# Nanobody variants against an ArsR family regulator

Target, an ArsR family transcriptional regulator from Halobacteria: MTMTKPEQMRLQLPSDKLVLEKLTEGRNLAANIASDVDRSRNYINQRMAQLHDYRLVRKVGPIEGTGLYEITPKGVATLRLIDEYDEGPEFEKRVEERAELIDVRTIEIIDEGNDQA

Starting nanobody, numbered sequentially along the chain: EVQLLESGGGEVQPGGSLRLSCAASGFTFSSYWMIWYRQAPGKQREWVSTIKTDGKLFYAESVKGRFTISRDNAKNTLYLQMSSLRAEDTAVYYCAAEEEYDFDGLGIVPPAIQYWGQGTLVTVKP

Backbone model:
Amino acid sequence: MTMTKPEQMRLQLPSDKLVLEKLTEGRNLAANIASDVDRSRNYINQRMAQLHDYRLVRKVGPIEGTGLYEITPKGVATLRLIDEYDEGPEFEKRVEERAELIDVRTIEIIDEGNDQA
Amino acid sequence: EVQLLESGGGEVQPGGSLRLSCAASGFTFSSYWMIWYRQAPGKQREWVSTIKTDGKLFYAESVKGRFTISRDNAKNTLYLQMSSLRAEDTAVYYCAAEEEYDFDGLGIVPPAIQYWGQGTLVTVKP
Repeated sequence: MTMTKPEQMRLQLPSDKLVLEKLTEGRNLAANIASDVDRSRNYINQRMAQLHDYRLVRKVGPIEGTGLYEITPKGVATLRLIDEYDEGPEFEKRVEERAELIDVRTIEIIDEGNDQA
Repeated sequence: EVQLLESGGGEVQPGGSLRLSCAASGFTFSSYWMIWYRQAPGKQREWVSTIKTDGKLFYAESVKGRFTISRDNAKNTLYLQMSSLRAEDTAVYYCAAEEEYDFDGLGIVPPAIQYWGQGTLVTVKP
């Protein structure tokens, strides 16, 4: 079997919701988000790493080590369905189905620095 | 008041065809993604197909090539043309509507809100 399945998605609420919401406003650093949501920097770093493993966020930016994150279509779909969150594979399946419908174009506009002619 | 009224269900032989309709009222139909779901007895509800406001079509793998979704915005009606029906297609089919959403980076991401019909039964005889 060549197919690899990520770990079952288990969110910590409300913290993960708050992180994702901040990232809908644009790319951001875990440190800025921790300050904005009044949580420790270490805790938000751990949650950001987990959200990255779930593919709800991705690391971006031309400068290595900046820790700049942006929300993915799967992350946006997670927010839209968050009030229906339940542990188990069915929530993630619904999120993935919904993610294919969502266009996250504005994040690419912010990344134009890499497309300089 | 939002209403979604499905029709066209019935009994059919394997390999047969049916066309389902969903008449919609109470919202701006052209601004909504329209969706078919189905639920067999004792099973979880399963997504079948979506048609977006821009006309893009999406299908579950189990129905690709056999089902065709379409909409008529002038008649506020959603359709599902089903062909090559199989026993596993037996289910109550539900029409659903979700307000169009494209993330544009303006901040708040609203919860997904879906309106549901009462369903129409499709039975594919063994």

All structures and binding effects described here were predicted by computation, and none was measured experimentally.

## 1. F103T/Q114Y

In the binder's CDR3, F103 lay against target T24, I71, V76 and V104 and shared a backbone hydrogen bond with target D103, while Q114 only grazed target R98. The pair of mutations was predicted to weaken binding, so the starting design remained the baseline.

No reliable pose emerged. Threonine was probably too small and polar for this mostly hydrophobic patch, although its effect could not be separated from that of Q114Y.

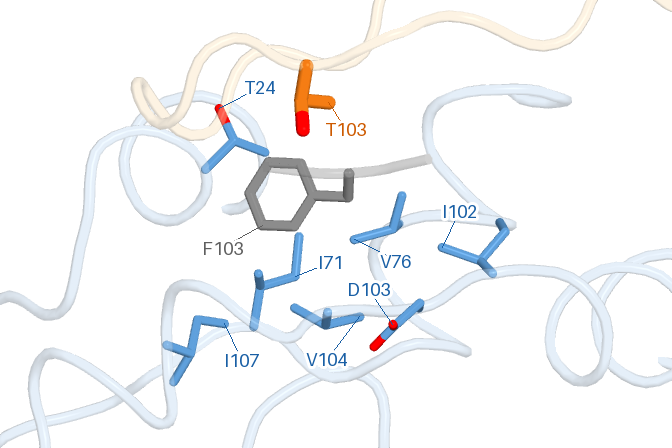
F103T laid onto the earlier pose, with the old side chain in gray, the new one in orange and target residues, including T24, I71, V76 and V104, in blue. The close-ups each come from a single predicted structure, whose polar contacts are dashed; only those that persist from model to model count as bonds in the text.

## 2. A112K

A112, in CDR3, made only glancing contact with target R80 and R98. Computed binding went up sharply with lysine, and this design became the baseline.

K112 rested against target R80 and hydrogen-bonded to its backbone. Elsewhere, binder D102 gained a salt bridge and binder G105 a backbone hydrogen bond, both with target R105, while binder E98 lost its salt bridge to R80. Lysine's reach to the target backbone, together with the new R105 contacts, plausibly outweighed that loss.

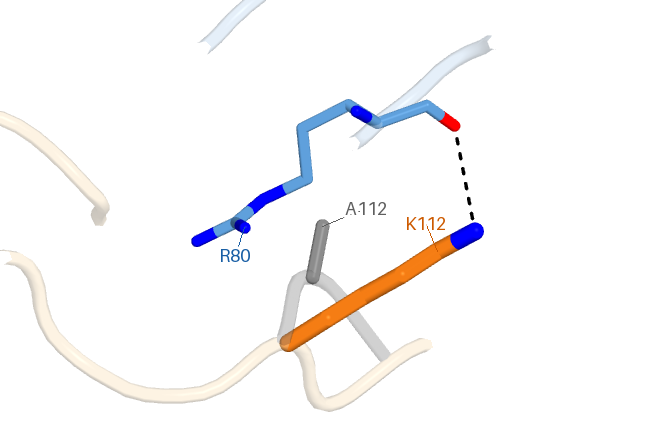
A112K beside target R80, with the old binder laid onto the new pose.

## 3. G107K

CDR3 residue G107 skimmed target L23, T24, G26, E70 and I71. Lysine here was predicted to destabilize the complex severely and was not kept.

The binder could not be placed with confidence. There may have been no room for a long side chain, or the loop may have needed glycine's flexibility.

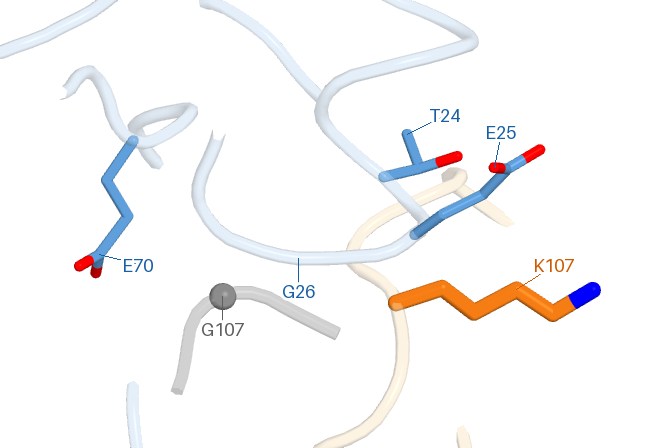
G107K laid onto the earlier pose near target T24, E25, G26 and E70.

## 4. D102K

Binder D102, in CDR3, formed a salt bridge with target R105. It also sat against target D103, despite their like charges, and hydrogen-bonded to its backbone. Predicted affinity decreased greatly with the charge reversed, and the baseline stood.

The design had no dependable pose. Any attraction to target D103 was probably outweighed by repulsion from R105 and the loss of a hydrogen-bond acceptor.

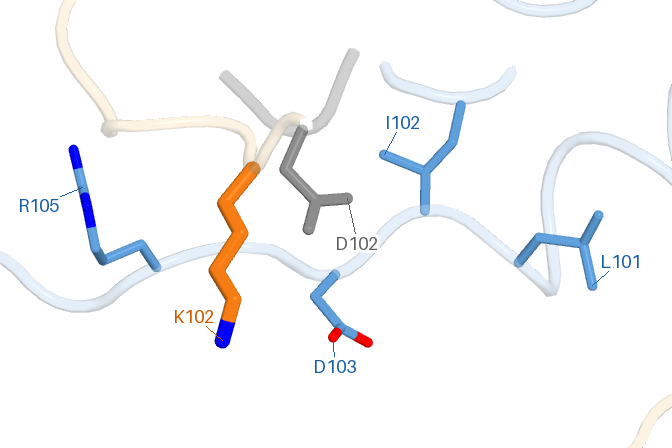
D102K with target L101, I102, D103 and R105.

## 5. E100V

E100, another acidic CDR3 residue, also formed a salt bridge with target R105. Valine was predicted to be very harmful, so glutamate stayed.

No convincing bound arrangement was found. A short, uncharged side chain cannot form a salt bridge, and this result, like the previous one, suggested that acidic partners for target R105 mattered.

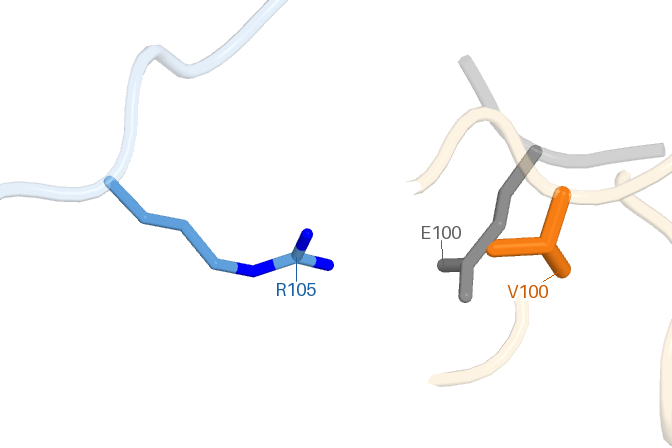
E100V laid onto the earlier pose beside target R105.

## 6. F58G

In CDR2, the ring of F58 rested on target L101. Computed binding went down with glycine, and the mutation was dropped.

G58 hardly reached target L101. Binder W47 and K52 gained packing against target R98 and L101, respectively, and binder K56 bonded to the backbone of target E100. However, binder D102 lost its salt bridge to target R105, and binder K112 its hydrogen bond to target R80. The new contacts apparently could not make up for these losses and the missing ring.

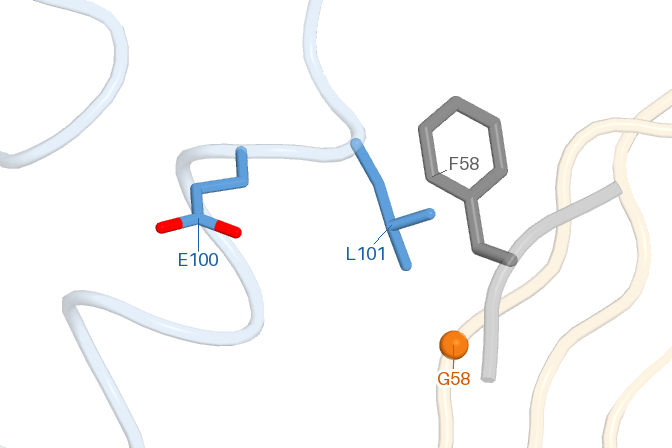
F58G with target E100 and L101.

## 7. V109A

V109, in CDR3, nestled against target T24 and V76 and shared a backbone hydrogen bond with T24. Trimming it to alanine was predicted to weaken binding greatly, and the baseline was unchanged.

The binder's position became uncertain. Because alanine can make the same backbone bond, lost hydrophobic packing was the likelier cause.

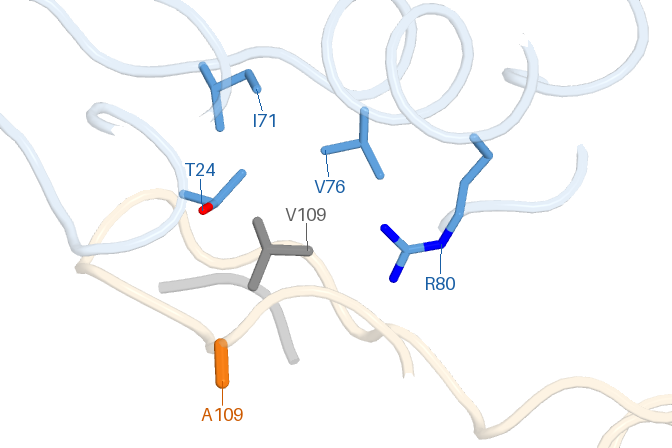
V109A laid onto the earlier pose among target T24, I71, V76 and R80.

## 8. Y101H

Binder Y101, in CDR3, lay against target V76, R80 and I102. With histidine, predicted affinity decreased steeply, so tyrosine was retained.

There was no trustworthy pose to inspect. The smaller, more polar ring may have been a poor match for the target's valine, isoleucine and arginine stem.

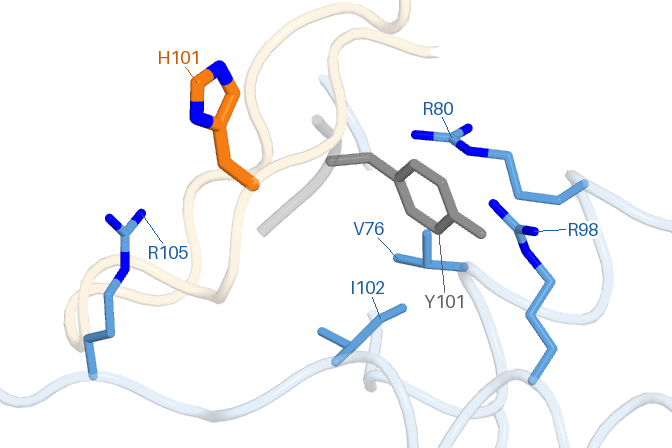
Y101H with target V76, R80, R98, I102 and R105.

## 9. F58K

This design put lysine in place of the CDR2 phenylalanine that covered target L101. The mutation was predicted to destabilize the complex markedly and was set aside.

K58 contacted target E100 and L101 and formed a salt bridge with the former, while binder D102 lost its bridge to target R105. A surface ion pair seemed a poor substitute for aromatic packing. Taken with F58G, this pointed to a need for a broad hydrophobic face here.

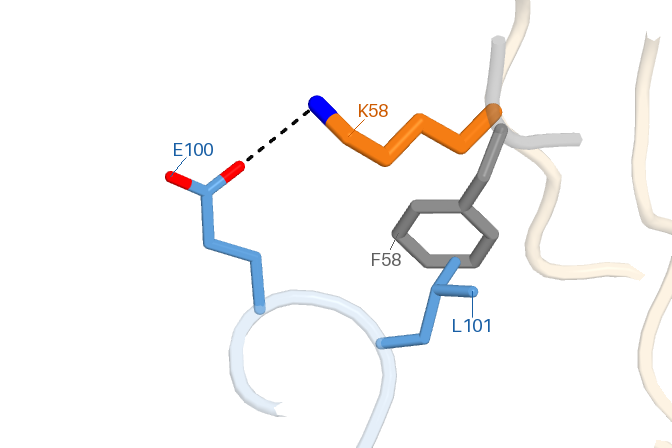
F58K with target E100 and L101.

## 10. F103I/I108V

In the baseline, binder F103 contacted target I71, T72, P73, V76, I102 and V104, and its backbone paired with those of target D103 and R105. Farther along CDR3, I108 brushed target T24, E25 and G26. Together, the mutations were predicted to strengthen binding, and both joined A112K in the baseline.

I103 and V108 kept the same partners as their predecessors, and binder K112 lost its hydrogen bond to target R80. These contacts did not explain the gain, and neither mutation could be credited alone. The patch around binder position 103 did appear to accept an aliphatic side chain.

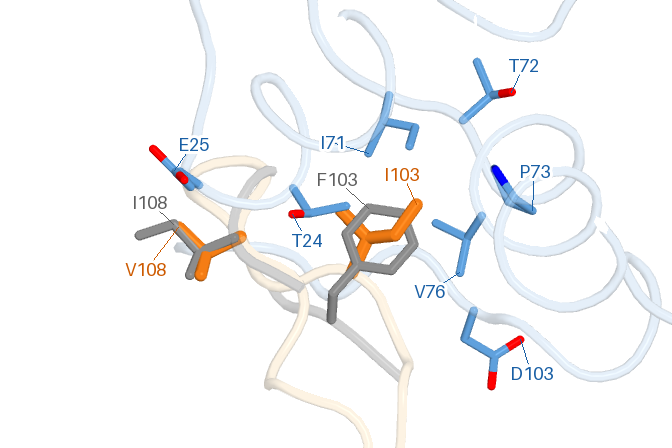
F103I/I108V with target T24, E25, I71, T72, P73, V76 and D103.

## 11. T53Y

T53, in CDR2, had no consistent contact with the target. Computed binding went down substantially with tyrosine, which was not carried forward.

Y53 hydrogen-bonded to target R105, binder W33 gained contact with target L101, and binder E98 formed a salt bridge with target R98. These additions left the outcome unexplained. The bulky ring may have strained CDR2 or disturbed the way CDR3 met target R105.

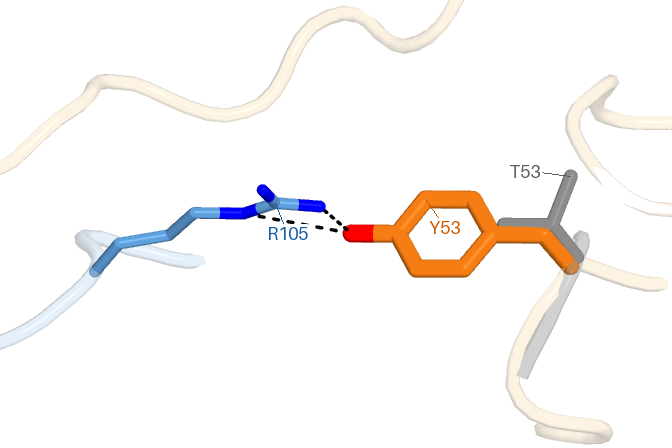
T53Y beside target R105.

## 12. L106R/V109D

In CDR3, L106 lightly touched target G26, R27, E70 and I107, while V109 sat against target T24 and V76 with a backbone hydrogen bond to T24. The combination was predicted to be very harmful, and neither mutation was kept.

The complex had no well-defined pose. Given the V109A result, a charge at this hydrophobic contact was a likely cause, but L106R could also have contributed.

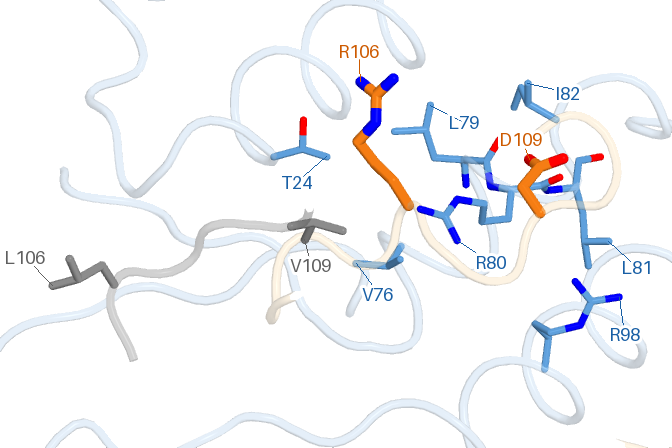
L106R/V109D laid onto the earlier pose, with target residues including T24, V76, L79 and R80.

## 13. Y101F

This mutation removed only the hydroxyl from binder Y101, which still lay against target V76, R80 and I102. Predicted affinity decreased, and the baseline held.

F101 kept those partners, and binder W33 gained contact with target L101, so the contacts offered no clear reason. The hydroxyl seemed to contribute, perhaps through its polarity or by supporting the loop's shape.

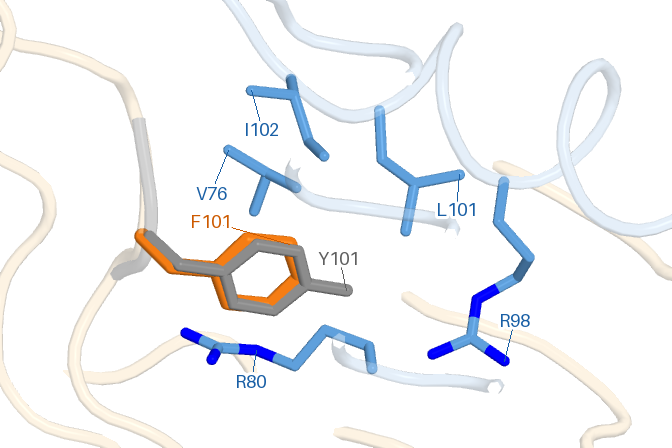
Y101F with target V76, R80, R98, L101 and I102.

## 14. D102E

In the current baseline, binder D102 sat against the like-charged target D103 and hydrogen-bonded to its backbone. Glutamate was predicted to be harmless but brought no clear gain, so aspartate stayed.

E102 lay against target D103 and R105 without that hydrogen bond. Target L101 gained contact with binder W33 and lost it with framework residue W47, and binder K56 lost a salt bridge to target D103. Set beside D102K, the result suggested that negative charge mattered more here than exact length.

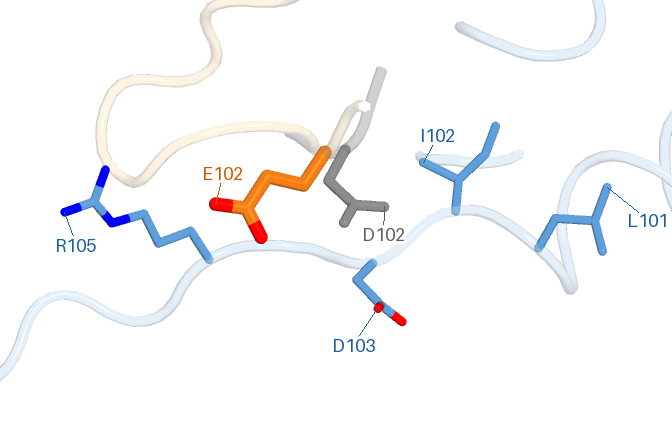
D102E with target L101, I102, D103 and R105.

## 15. L106P

Binder L106, only loosely in touch with target G26, R27, E70 and I107, was changed alone this time. Proline was predicted to weaken binding considerably and was discarded.

P106 made a backbone hydrogen bond with target R27, while binder G105 lost its own bond to that residue. This exchange hardly accounted for so large an effect. Proline's rigid ring may have restricted the loop unfavorably.

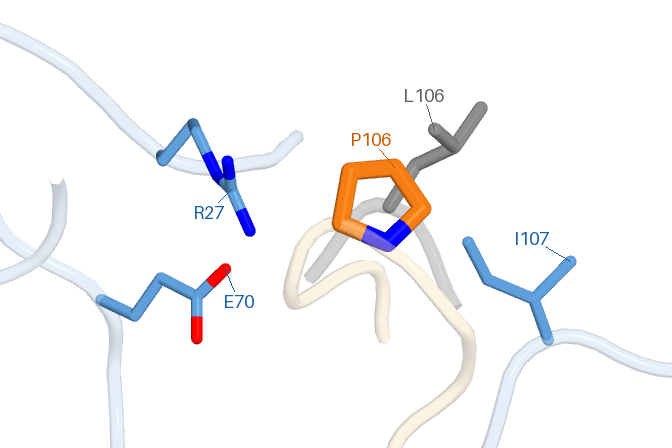
L106P with target R27, E70 and I107.

## 16. Y101V

Valine replaced binder Y101, whose ring spanned target V76, R80 and I102. Computed binding went down sharply, leaving the baseline as it was.

V101 reached only target R80, although binder W33 gained contact with target L101. Valine was probably too short to cover this surface. With histidine and phenylalanine also falling short, the site appeared to favor both tyrosine's ring and its hydroxyl.

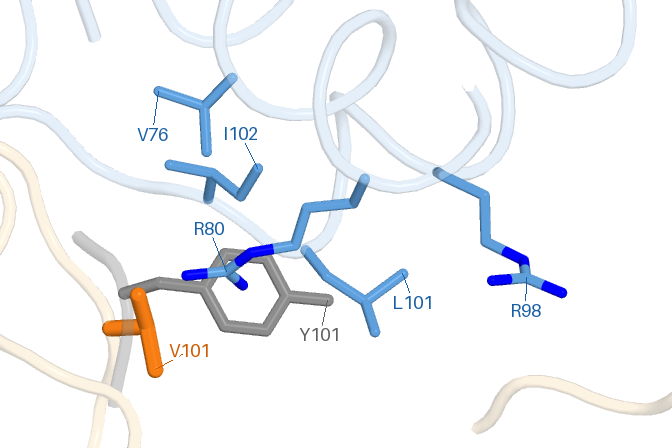
Y101V with target V76, R80, R98, L101 and I102.

## 17. D104F

Binder D104, in CDR3, made only marginal contact with target R105. Phenylalanine was predicted to stabilize the complex, and the mutation entered the baseline.

F104 lay against target R105. Binder L106 gained packing against target R27, while binder G105 lost its hydrogen bond to that residue. Aromatic rings pack well against arginine, which plausibly served better than an aspartate that had formed no salt bridge with it.

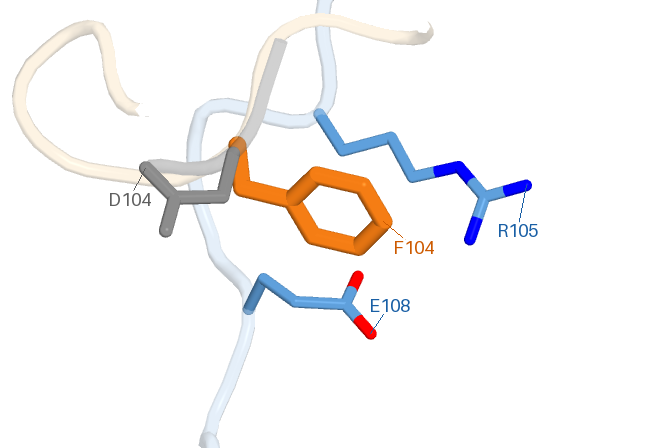
D104F with target R105 and E108.

## The best design

The best design overall carried F103I/D104F/I108V/A112K. Its interface was modelled with confidence, and its predicted affinity was far above that of the starting nanobody.

Final sequence: EVQLLESGGGEVQPGGSLRLSCAASGFTFSSYWMIWYRQAPGKQREWVSTIKTDGKLFYAESVKGRFTISRDNAKNTLYLQMSSLRAEDTAVYYCAAEEEYDIFGLGVVPPKIQYWGQGTLVTVKP

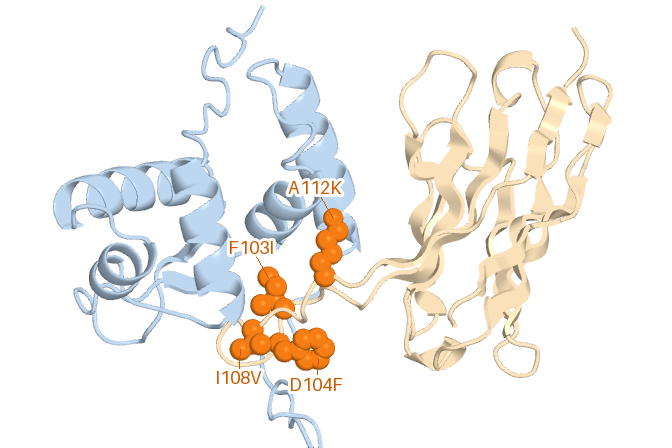
The whole final complex, with the target in pale blue, the binder in pale orange and the side chains that differ from the start as orange spheres.

## What this target wants from a binder

The predictions favored an interface carried mainly by CDR3. Its hydrophobic center was binder Y101, I103 and V109, gathered around target V76 and reaching target T24, I71, R80 and I102. Target R105 was best served by acidic side chains at binder positions 100 and 102 and an aromatic ring at 104, with backbone hydrogen bonds from binder I103 and G105. Lysine at binder position 112 suited target R80, and phenylalanine at CDR2 position 58 suited target L101.

The predictions disfavored shrinking binder V109, replacing binder Y101 even with phenylalanine, and giving up the ring at position 58 or the negative charges at 100 and 102. Polar replacements at binder positions 103 and 109 also fared poorly, though each came with a second mutation. Sparse contact did not make a position safe to change, since binder T53Y, L106P and G107K were all predicted to be very harmful.